Mutating an antibody Fv against a Sesamum gag domain protein

The target is a retrotransposon gag domain-containing protein from Sesamum: MVKLTNSRQWKEEPVVDYINRWRNLSLNCKDRLSEASAIEMCIQGMHWELCYILQAIKPKTFEELAARAHGIEMSFNCKEDEHSVDPNDDDGDDGDATP

The starting Fv, with heavy (HC) and light (LC) chains each numbered sequentially: VH: QVQLQQSGPRLVRPSQTLSLTCAISGDSISKLFGLDSWIRQSPSRGLEWLGRTVDVELGLNYYAVSVKSRITVNPDTSRNQFTLQLNSVTPEDTALYYCARMEHKYRSEKKRFYWGQGTLVTVSS VL: QSALTQPASVSGSPGQSITISCTGTSSDVGGFNPVSWYQQHPDKAPKVLLYDNSRRPSGVSSRFSGSKSGNTASLTISGLQAEDQADYHCSSETRNHVLVFGGGTKLTVL

A model of the two together, with the target as the first chain:
């Protein structure tokens, strides 16, 4: 339980990889969680932009969670590639998302 | 340079729907992660956040409890704008209405903020 | 009604430092949810001074700083200047992604 609640999506980690890592950690826990509670805990460790949206969608299965999280993150990544012309925009040290 | 330009009526009769539009120029509404909000201000209640839309395929919205039965905030990416509809207005909805946008690069802590010029809406018979 | 409590007014002299408090609950200011601060001059839209508790947008003077402890957030203005005379608002996001504002503080520079 404590190990699951402390798991966070890493700075450069795709959300699908985080979900898989989280689920692998959950297999090593003796605690029993409903699927709904497990999904909520998994979402709370994501980057805040994903967490913000997925908490409102409230996916009912891990399959739905993975599909929706992946689609949302892909949409965010595609936006970054198109039209960034801000000379003060710095990707390197600004990768930390809020929890 | 991003700018927010508001449009909509200044006078609305009680029981009608208040509709306001916020047009974004200088950049596409879909270019960065963005939260698009409506905020109103009155002498009696100060600043009051009404709601926001998160422009993803699902049209996801968050609304203030005080208005959530009457409000809709919608993005229109084809017109690079977002709208407010507030149904069944009363004189208590008289206020100065602002649109606002927060945007940033995904996973960045650096955020940018833009505000419309404000629209004073009077609800009166 | 207003979820966040601010003093109604604060005053200071040019060159001094002043602090404006914003007190909420464990569900907003006291949680992990961010606090923002806004400056508003008469007849103008609010301007974001600080977001995420203490971060400044580009173009905001380093004289403005923020902190949070317990259920109270603070805006500090150092080296007070005449143009700092304005209304100051705080906001916090709740865990349900609803934004709430403080009642506002009128700063007078004497």
């Amino acid at each position: 339980m404590v190990k699951l609640t402390n798991s966070r999506q890493w700075k450069e980690e795709p959300v699908v990889d985080y979900i898989n890592r989280w689920r692998n950690l959950s297999l090593n826990c003796k605690d029993r969680l409903s699927e709904a509670s497990a999904i909520e805990m998994c979402i709370q460790g994501m980057h805040w932009e994903l967490c913000y949206i997925l908490q409102a969608i409230k996916p009912k299965t891990f399959e739905e969670l993975a599909a929706r999280a992946h689609g949302i993150e892909m949409s965010f990544n595609c936006k970054e590639d198109e039209h960034s012309v801000d000379p003060n925009d710095d990707d390197g040290d600004d990768g930390d998302a809020t929890p | 340079q991003v700018q927010l330009q508001q449009s909509g009526p200044r006078l609305v009769r009680p029981s009608q729907t208040l509709s306001l539009t916020c047009a974004i120029s200088g950049d596409s509404i879909s270019k960065l992660f963005g939260l698009d909000s409506w905020i109103r201000q009155s002498p009696s209640r100060g600043l009051e956040w009404l709601g926001r839309t998160v422009d993803v395929e699902l049209g996801l919205n968050y609304y203030a409890v005080s208005v959530k039965s009457r409000i809709t905030v919608n993005p229109d990416t084809s017109r690079n704008q977002f709208t407010l509809q507030l149904n069944s207005v009363t004189p208590e909805d008289t206020a100065l209405y602002y649109c606002a946008r927060m945007e940033h690069k995904y996973r960045s802590e650096k955020k940018r903020f833009y505000w419309g010029q404000g629209t004073l809406v009077t609800v009166s018979s | 009604q207003s979820a966040l409590t601010q003093p109604a007014s604060v005053s200071g002299s040019p060159g001094q430092s002043i602090t404006i408090s914003c007190t909420g609950t464990s569900s907003d200011v006291g949680g992990f949810n961010p606090v923002s601060w806004y400056q508003q001059h008469p007849d103008k839209a609010p301007k974001v001074l600080l977001y995420d508790n203490s971060r400044r947008p580009s173009g905001v003077s380093s004289r403005f700083s923020g902190s949070k402890s317990g259920n109270t957030a603070s805006l500090t203005i150092s080296g007070l200047q005449a143009e700092d005379q304005a209304d100051y608002h705080c906001s916090s996001e709740t865990r349900n992604h609803v934004l709430v504002f403080g009642g506002g503080t009128k700063l007078t520079v004497l």

The structures are computer models, so every effect on binding is a prediction rather than a measurement.

Step 1. Q: What do HC K31Y in CDR-H1 and HC R107Y in CDR-H3 do together? A: They are predicted to be severely damaging, so the starting Fv remains the working design. HC Lys31 originally rests against target His83. HC Arg107 forms a salt bridge with target Glu12, touches His47, and hydrogen-bonds to the Lys11 backbone and, through its own backbone, to Glu49. Tyrosine cannot supply that charge pair, a plausible cause, but the variant has no reliable pose and neither mutation is isolated.

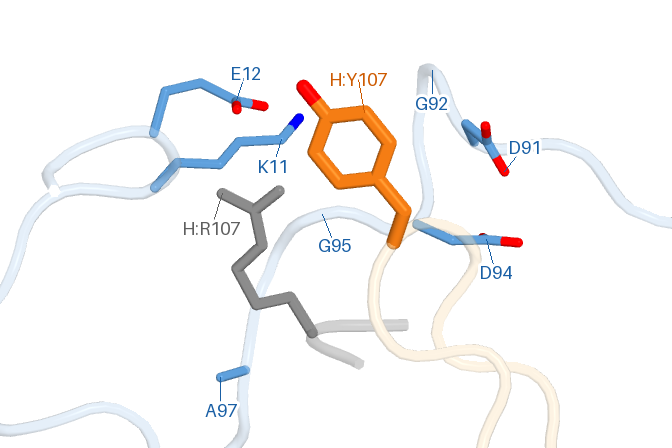
HC R107Y is overlaid on the earlier pose, with the old side chain gray, the new one orange and target residues, including Lys11 and Glu12, blue. Throughout, dashed lines are the polar contacts of just the one model drawn; some don't hold up in repeat predictions, and the text doesn't count them.

Step 2. Q: How does the design respond to HC D55E and HC L58Y in CDR-H2? A: The pair is predicted to be tolerated, with no real gain, and is not kept. HC Asp55 only grazes target Lys79, whereas the longer glutamate forms a salt bridge with it. HC Leu58 has no stable contact, while the tyrosine lies against target Ile53 and Ile72. HC Val54 loses target Ile53, however, which may offset these additions.

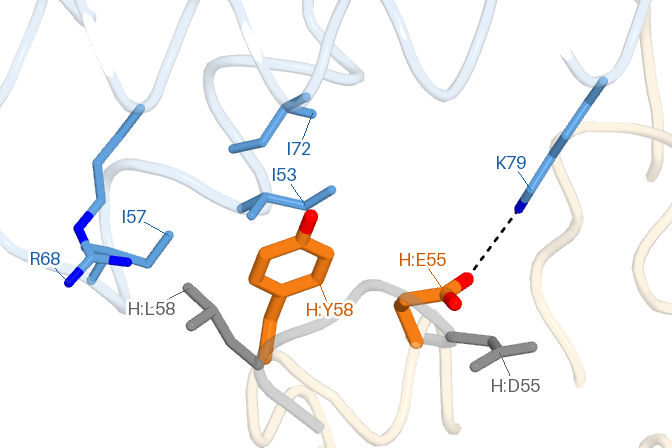
HC L58Y and HC D55E appear with target residues including Ile53, Ile72 and Lys79.

Step 3. Q: What follows from HC L32G in CDR-H1 with HC E109P in CDR-H3? A: This combination is predicted to be advantageous, and both mutations enter the working design. Neither old residue holds the target steadily. Afterwards HC Gly32 just brushes target Lys79, HC Pro109 makes no lasting contact, and HC Leu60 loses target Ile53. The contacts do not explain the gain. Glycine's flexibility or proline's rigidity may favor a suitable loop shape.

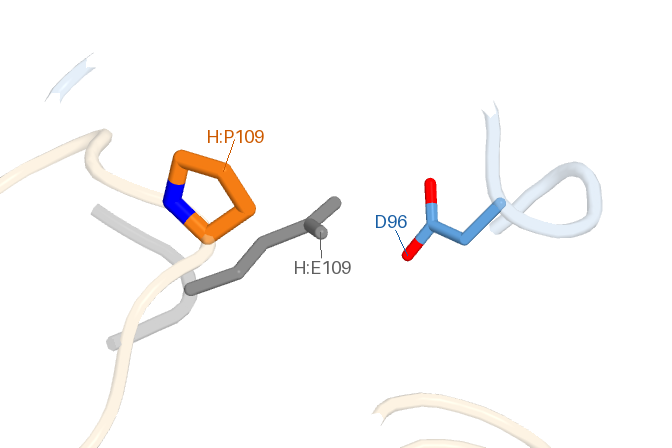
HC E109P is shown with target Asp96.

Step 4. Q: What is the effect of HC L35F in CDR-H1 plus LC N33D in CDR-L1? A: The predicted effect is advantageous, and both are carried forward. Like the leucine before it, HC Phe35 sits against target Trp48 and Tyr52, and its ring may suit these aromatic helix residues. LC position 33 has no consistent partner in either form. Elsewhere, HC Glu57 gains a salt bridge with target Lys79, and HC Leu58 and HC Leu60 replace HC Val54 on target Ile53, while HC Leu60 leaves target Ile57. Neither mutation can take sole credit.

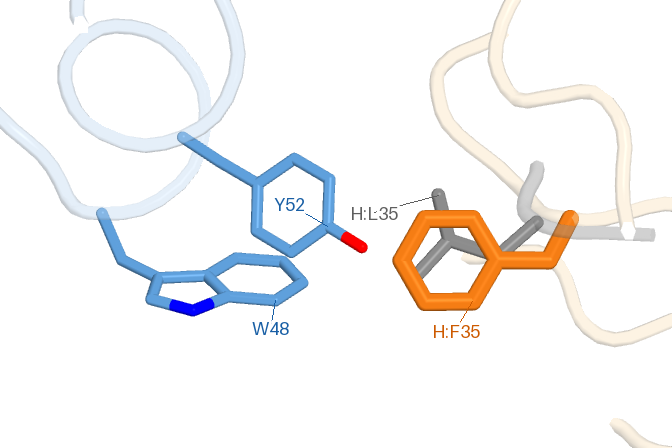
HC L35F is drawn beside target Trp48 and Tyr52.

Step 5. Q: What happens with LC P34L in CDR-L1? A: It is predicted to be neutral, and the working design stands. Neither proline nor leucine engages the target steadily. The pose moves, separating HC Leu58 from target Ile53 and breaking the salt bridge between HC Lys105 and target Asp89, so those contacts seem dispensable here.

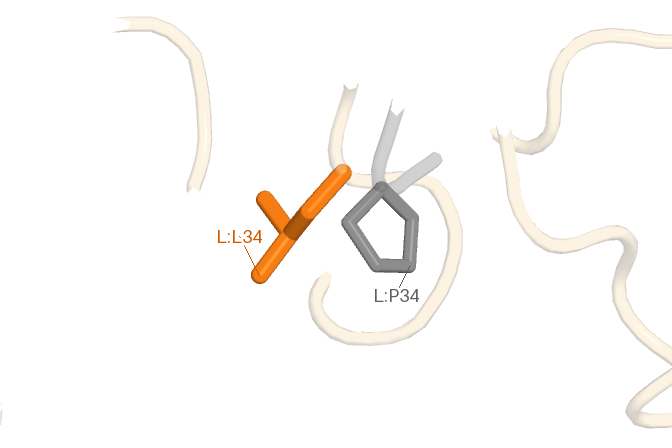
LC P34L is shown with no target residue near enough to draw.

Step 6. Q: How do HC S28D in CDR-H1 and LC R56A in CDR-L2 fare? A: They are predicted to be tolerated without benefit and are set aside. HC Ser28's faint touch on target His83 disappears, as does LC Arg56's hydrogen bond to the target Gly95 backbone. HC Lys105 also loses its bridge to target Asp89, and HC Tyr106 its packing against target His47. These contacts apparently contribute little overall.

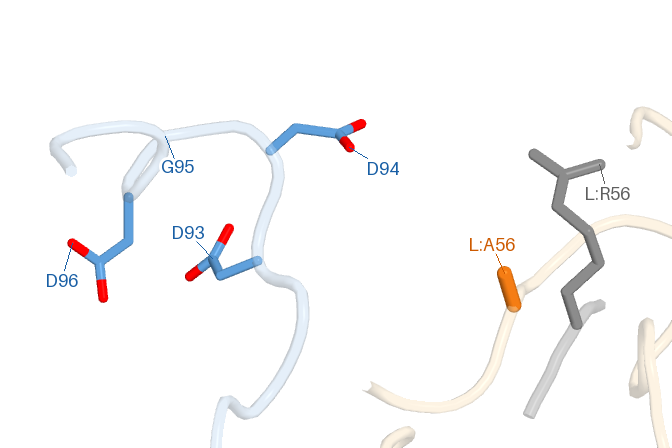
LC R56A appears with target Asp93, Asp94, Gly95 and Asp96.

Step 7. Q: What comes of the reversion HC F35L together with HC H104T in CDR-H3? A: The prediction is essentially no change, and neither is adopted. HC Leu35 keeps target Tyr52 but loses Trp48. HC His104 lies against target Trp48 and Glu49 and hydrogen-bonds to the latter, while the shorter threonine hardly reaches either. The pose adjusts, perhaps compensating: HC Val54 gains target Ile53, HC Tyr62 gains target Ala56, and HC Leu60 trades target Ile53 for Ile57.

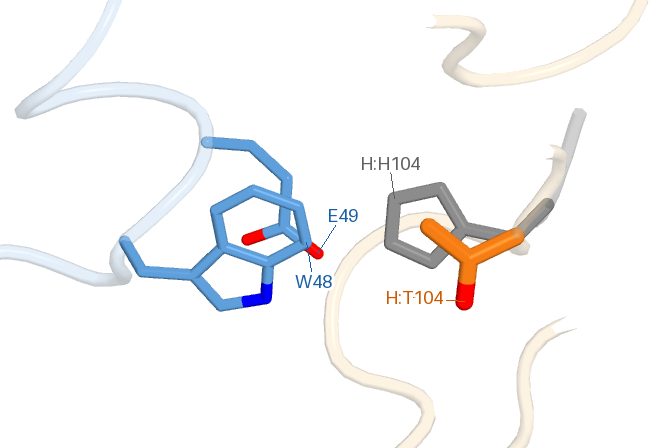
HC H104T is shown with target Trp48 and Glu49.

Step 8. Q: What does HC Y106R in CDR-H3 do? A: It is predicted to be severely damaging and is discarded. HC Tyr106 nestles among target His47, Glu49, Leu50, Glu73, Phe76 and Glu80, hydrogen-bonding to His47 and Glu73 and, through its backbone, to Glu80. With arginine, no dependable pose emerges. Despite the nearby acids, this site appears to need a ring that fits hydrophobic neighbors while presenting a hydroxyl.

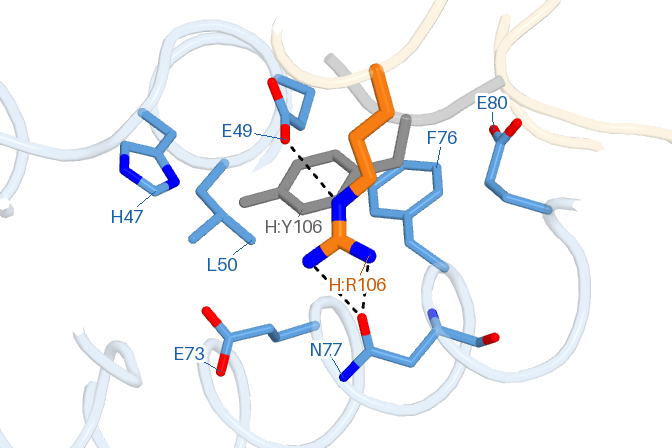
HC Y106R is drawn with target residues including His47, Leu50, Glu73 and Phe76.

Step 9. Q: How does HC H104K in CDR-H3 affect the design? A: Lysine is predicted to be advantageous and joins the working design. It preserves histidine's packing against target Trp48 and Glu49 and replaces the hydrogen bond to Glu49 with a salt bridge. The pose shifts, and HC Leu58 leaves target Ile53. The likely benefit is a positive charge on a chain long enough to lie along the tryptophan and reach the acid, which threonine in step 7 does not offer.

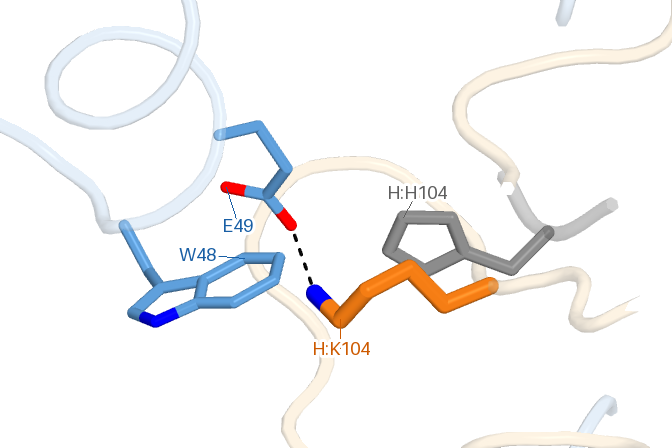
HC H104K appears beside target Trp48 and Glu49.

Step 10. Q: What results from HC K31S in CDR-H1 with HC R112N in CDR-H3? A: Together they are predicted to be damaging, and both are dropped. HC Ser31 gives up lysine's contact with target His83 and merely skims Lys79. HC Asn112 lacks arginine's salt bridge to target Asp89, and in the altered pose HC Lys105 loses its own bridge to that residue. Removing two positive charges near an acidic target may be responsible, though the individual effects are unresolved.

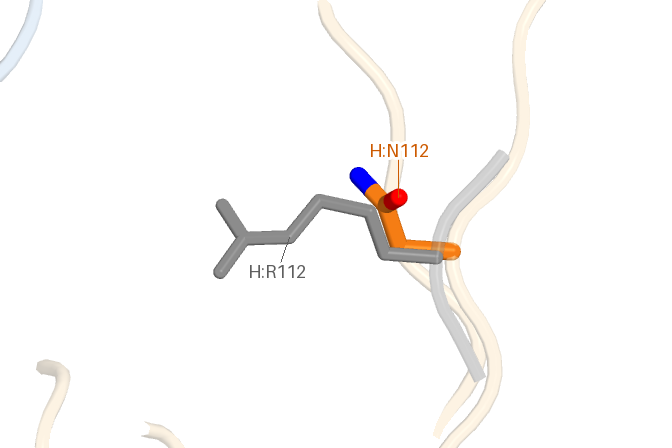
HC R112N is shown with the old binder overlaid on the new pose and no target residue within drawing range.

Step 11. Q: What about HC R107Y with HC F113H, both in CDR-H3? A: A severely damaging effect is predicted, and the working design is unchanged. HC Phe113 has no regular target contact, whereas HC Arg107 engages target Lys11, Glu12, His47 and Glu49. The variant cannot be placed reliably. Sharing HC R107Y with step 1 points to the lost arginine, although that mutation is never tested alone.

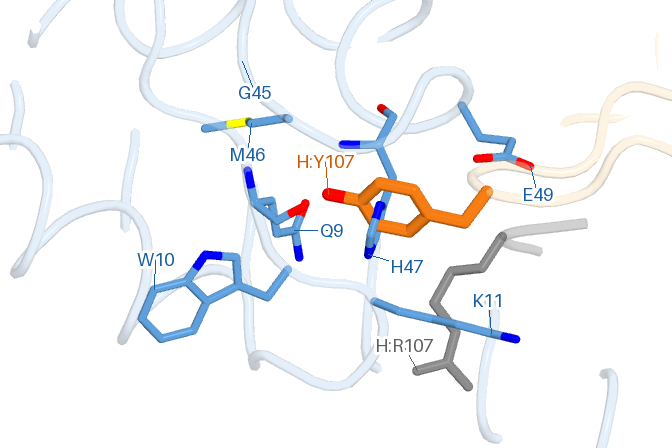
HC R107Y is overlaid on the earlier pose near target residues including Lys11, His47 and Glu49.

Step 12. Q: How do HC K110R in CDR-H3 and LC F32N in CDR-L1 perform? A: They are predicted to be tolerated, with no advantage, and are not retained. Neither original residue has a stable target partner, nor does LC Asn32. HC Arg110 reaches target Asp90 as the pose moves. That salt bridge may add little because charge pairs on flexible loops compete with water.

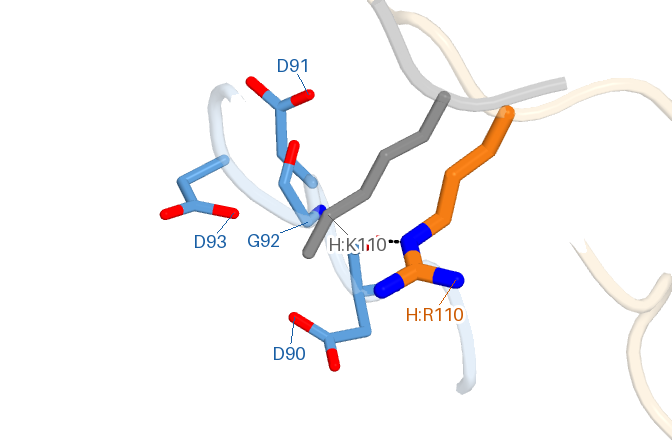
HC K110R is drawn with target Asp90, Asp91, Gly92 and Asp93.

Step 13. Q: What is the consequence of HC R112K in CDR-H3? A: The swap is predicted to be neutral, so arginine stays. Lysine keeps the charge but loses the salt bridge to target Asp89. This suggests that the loss of this one bridge does not account for step 10.

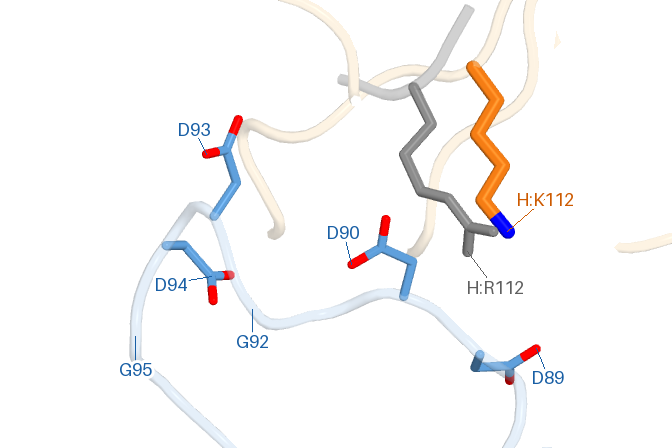
HC R112K appears with target residues including Asp89, Asp90 and Asp93.

Step 14. Q: What does LC R56E in CDR-L2 bring? A: The charge reversal is predicted to be tolerated, without improvement, and is left out. LC Arg56 has no persistent target contact in the working design, and glutamate makes none. The pose changes and HC Arg112 loses its bridge to target Asp89, again at no evident cost.

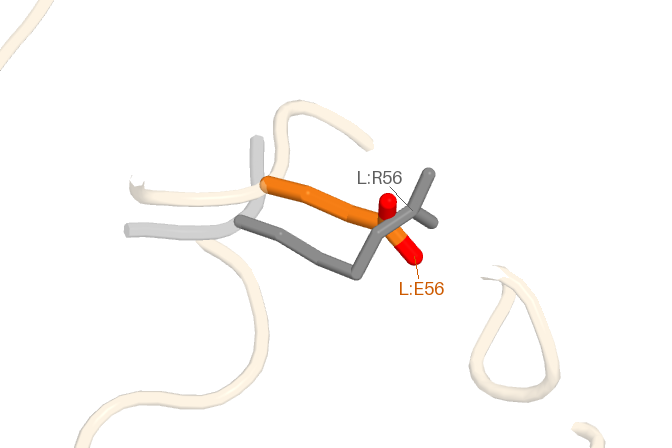
LC R56E is shown without target residues, none being close enough.

Step 15. Q: How does HC K31H in CDR-H1 combine with LC F32N in CDR-L1? A: Little difference is predicted, and neither is kept. Histidine rests against target His83 as lysine does, and LC position 32 still lacks a steady partner. Packing may therefore matter more than a full charge at HC position 31.

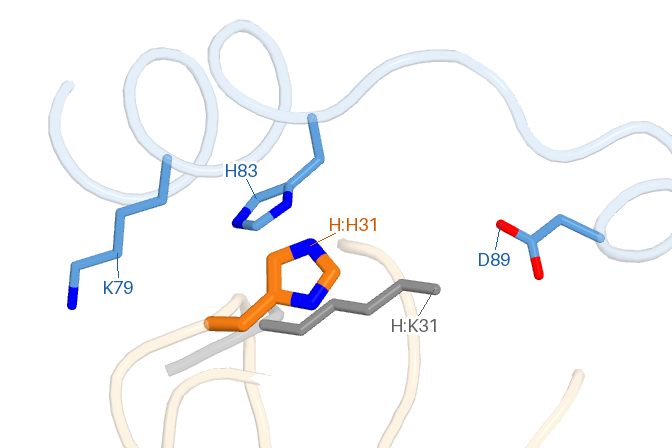
HC K31H is drawn with target Lys79, His83 and Asp89.

Step 16. Q: What happens with HC S30E in CDR-H1 and LC E93F in CDR-L3? A: The pair is predicted to be severely damaging and is rejected. HC Ser30 only brushes target Lys79, while LC Glu93 both touches and hydrogen-bonds to target Tyr52. Phenylalanine cannot make that bond and may crowd the site, but with two mutations and no trustworthy pose, the cause is uncertain.

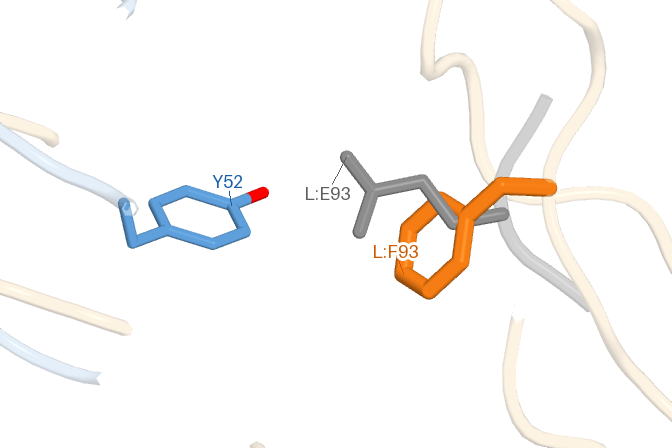
LC E93F is overlaid on the earlier pose beside target Tyr52.

The best design is the working design from step 9, carrying HC L32G, HC L35F, HC H104K, HC E109P and LC N33D. It is predicted to be far better than the start, with moderate confidence in its modeled interface.

Its sequence: VH: QVQLQQSGPRLVRPSQTLSLTCAISGDSISKGFGFDSWIRQSPSRGLEWLGRTVDVELGLNYYAVSVKSRITVNPDTSRNQFTLQLNSVTPEDTALYYCARMEKKYRSPKKRFYWGQGTLVTVSS VL: QSALTQPASVSGSPGQSITISCTGTSSDVGGFDPVSWYQQHPDKAPKVLLYDNSRRPSGVSSRFSGSKSGNTASLTISGLQAEDQADYHCSSETRNHVLVFGGGTKLTVL

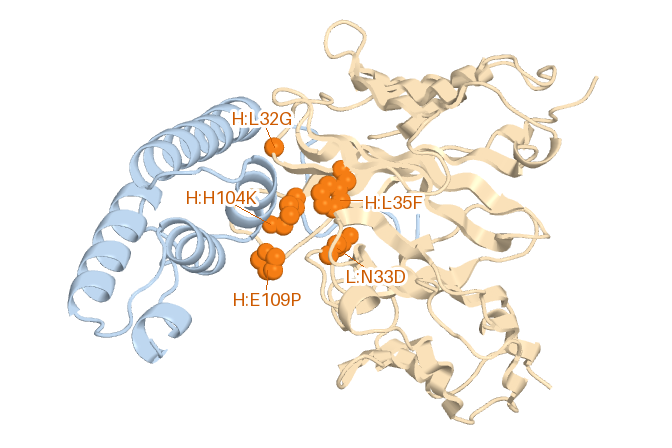
The final complex shows the target in pale blue, the binder in pale orange and side chains that differ from the start as orange spheres.

For this target, the predictions favor a CDR-H3 with tyrosine at HC 106 among target His47, Leu50, Glu73 and Phe76, lysine at HC 104 for target Trp48 and Glu49, and probably arginine at HC 107 for target Glu12. Hydrophobic side chains at HC 33, 35 and 60 cover the target helix bearing Trp48, Tyr52, Ile53 and Ala56, while polar HC Arg52 and LC Glu93 hydrogen-bond to target Tyr52. Lysine or histidine at HC 31 suits target His83, and HC Gly32 and HC Pro109 are favored as a pair.

The predictions argue against arginine at HC 106 and, on evidence from paired mutations, against tyrosine at HC 107, phenylalanine at LC 93, and small neutral residues at both HC 31 and HC 112. Gaining or losing a single salt bridge to the target's acidic loop at Asp89 and Asp90 makes little predicted difference.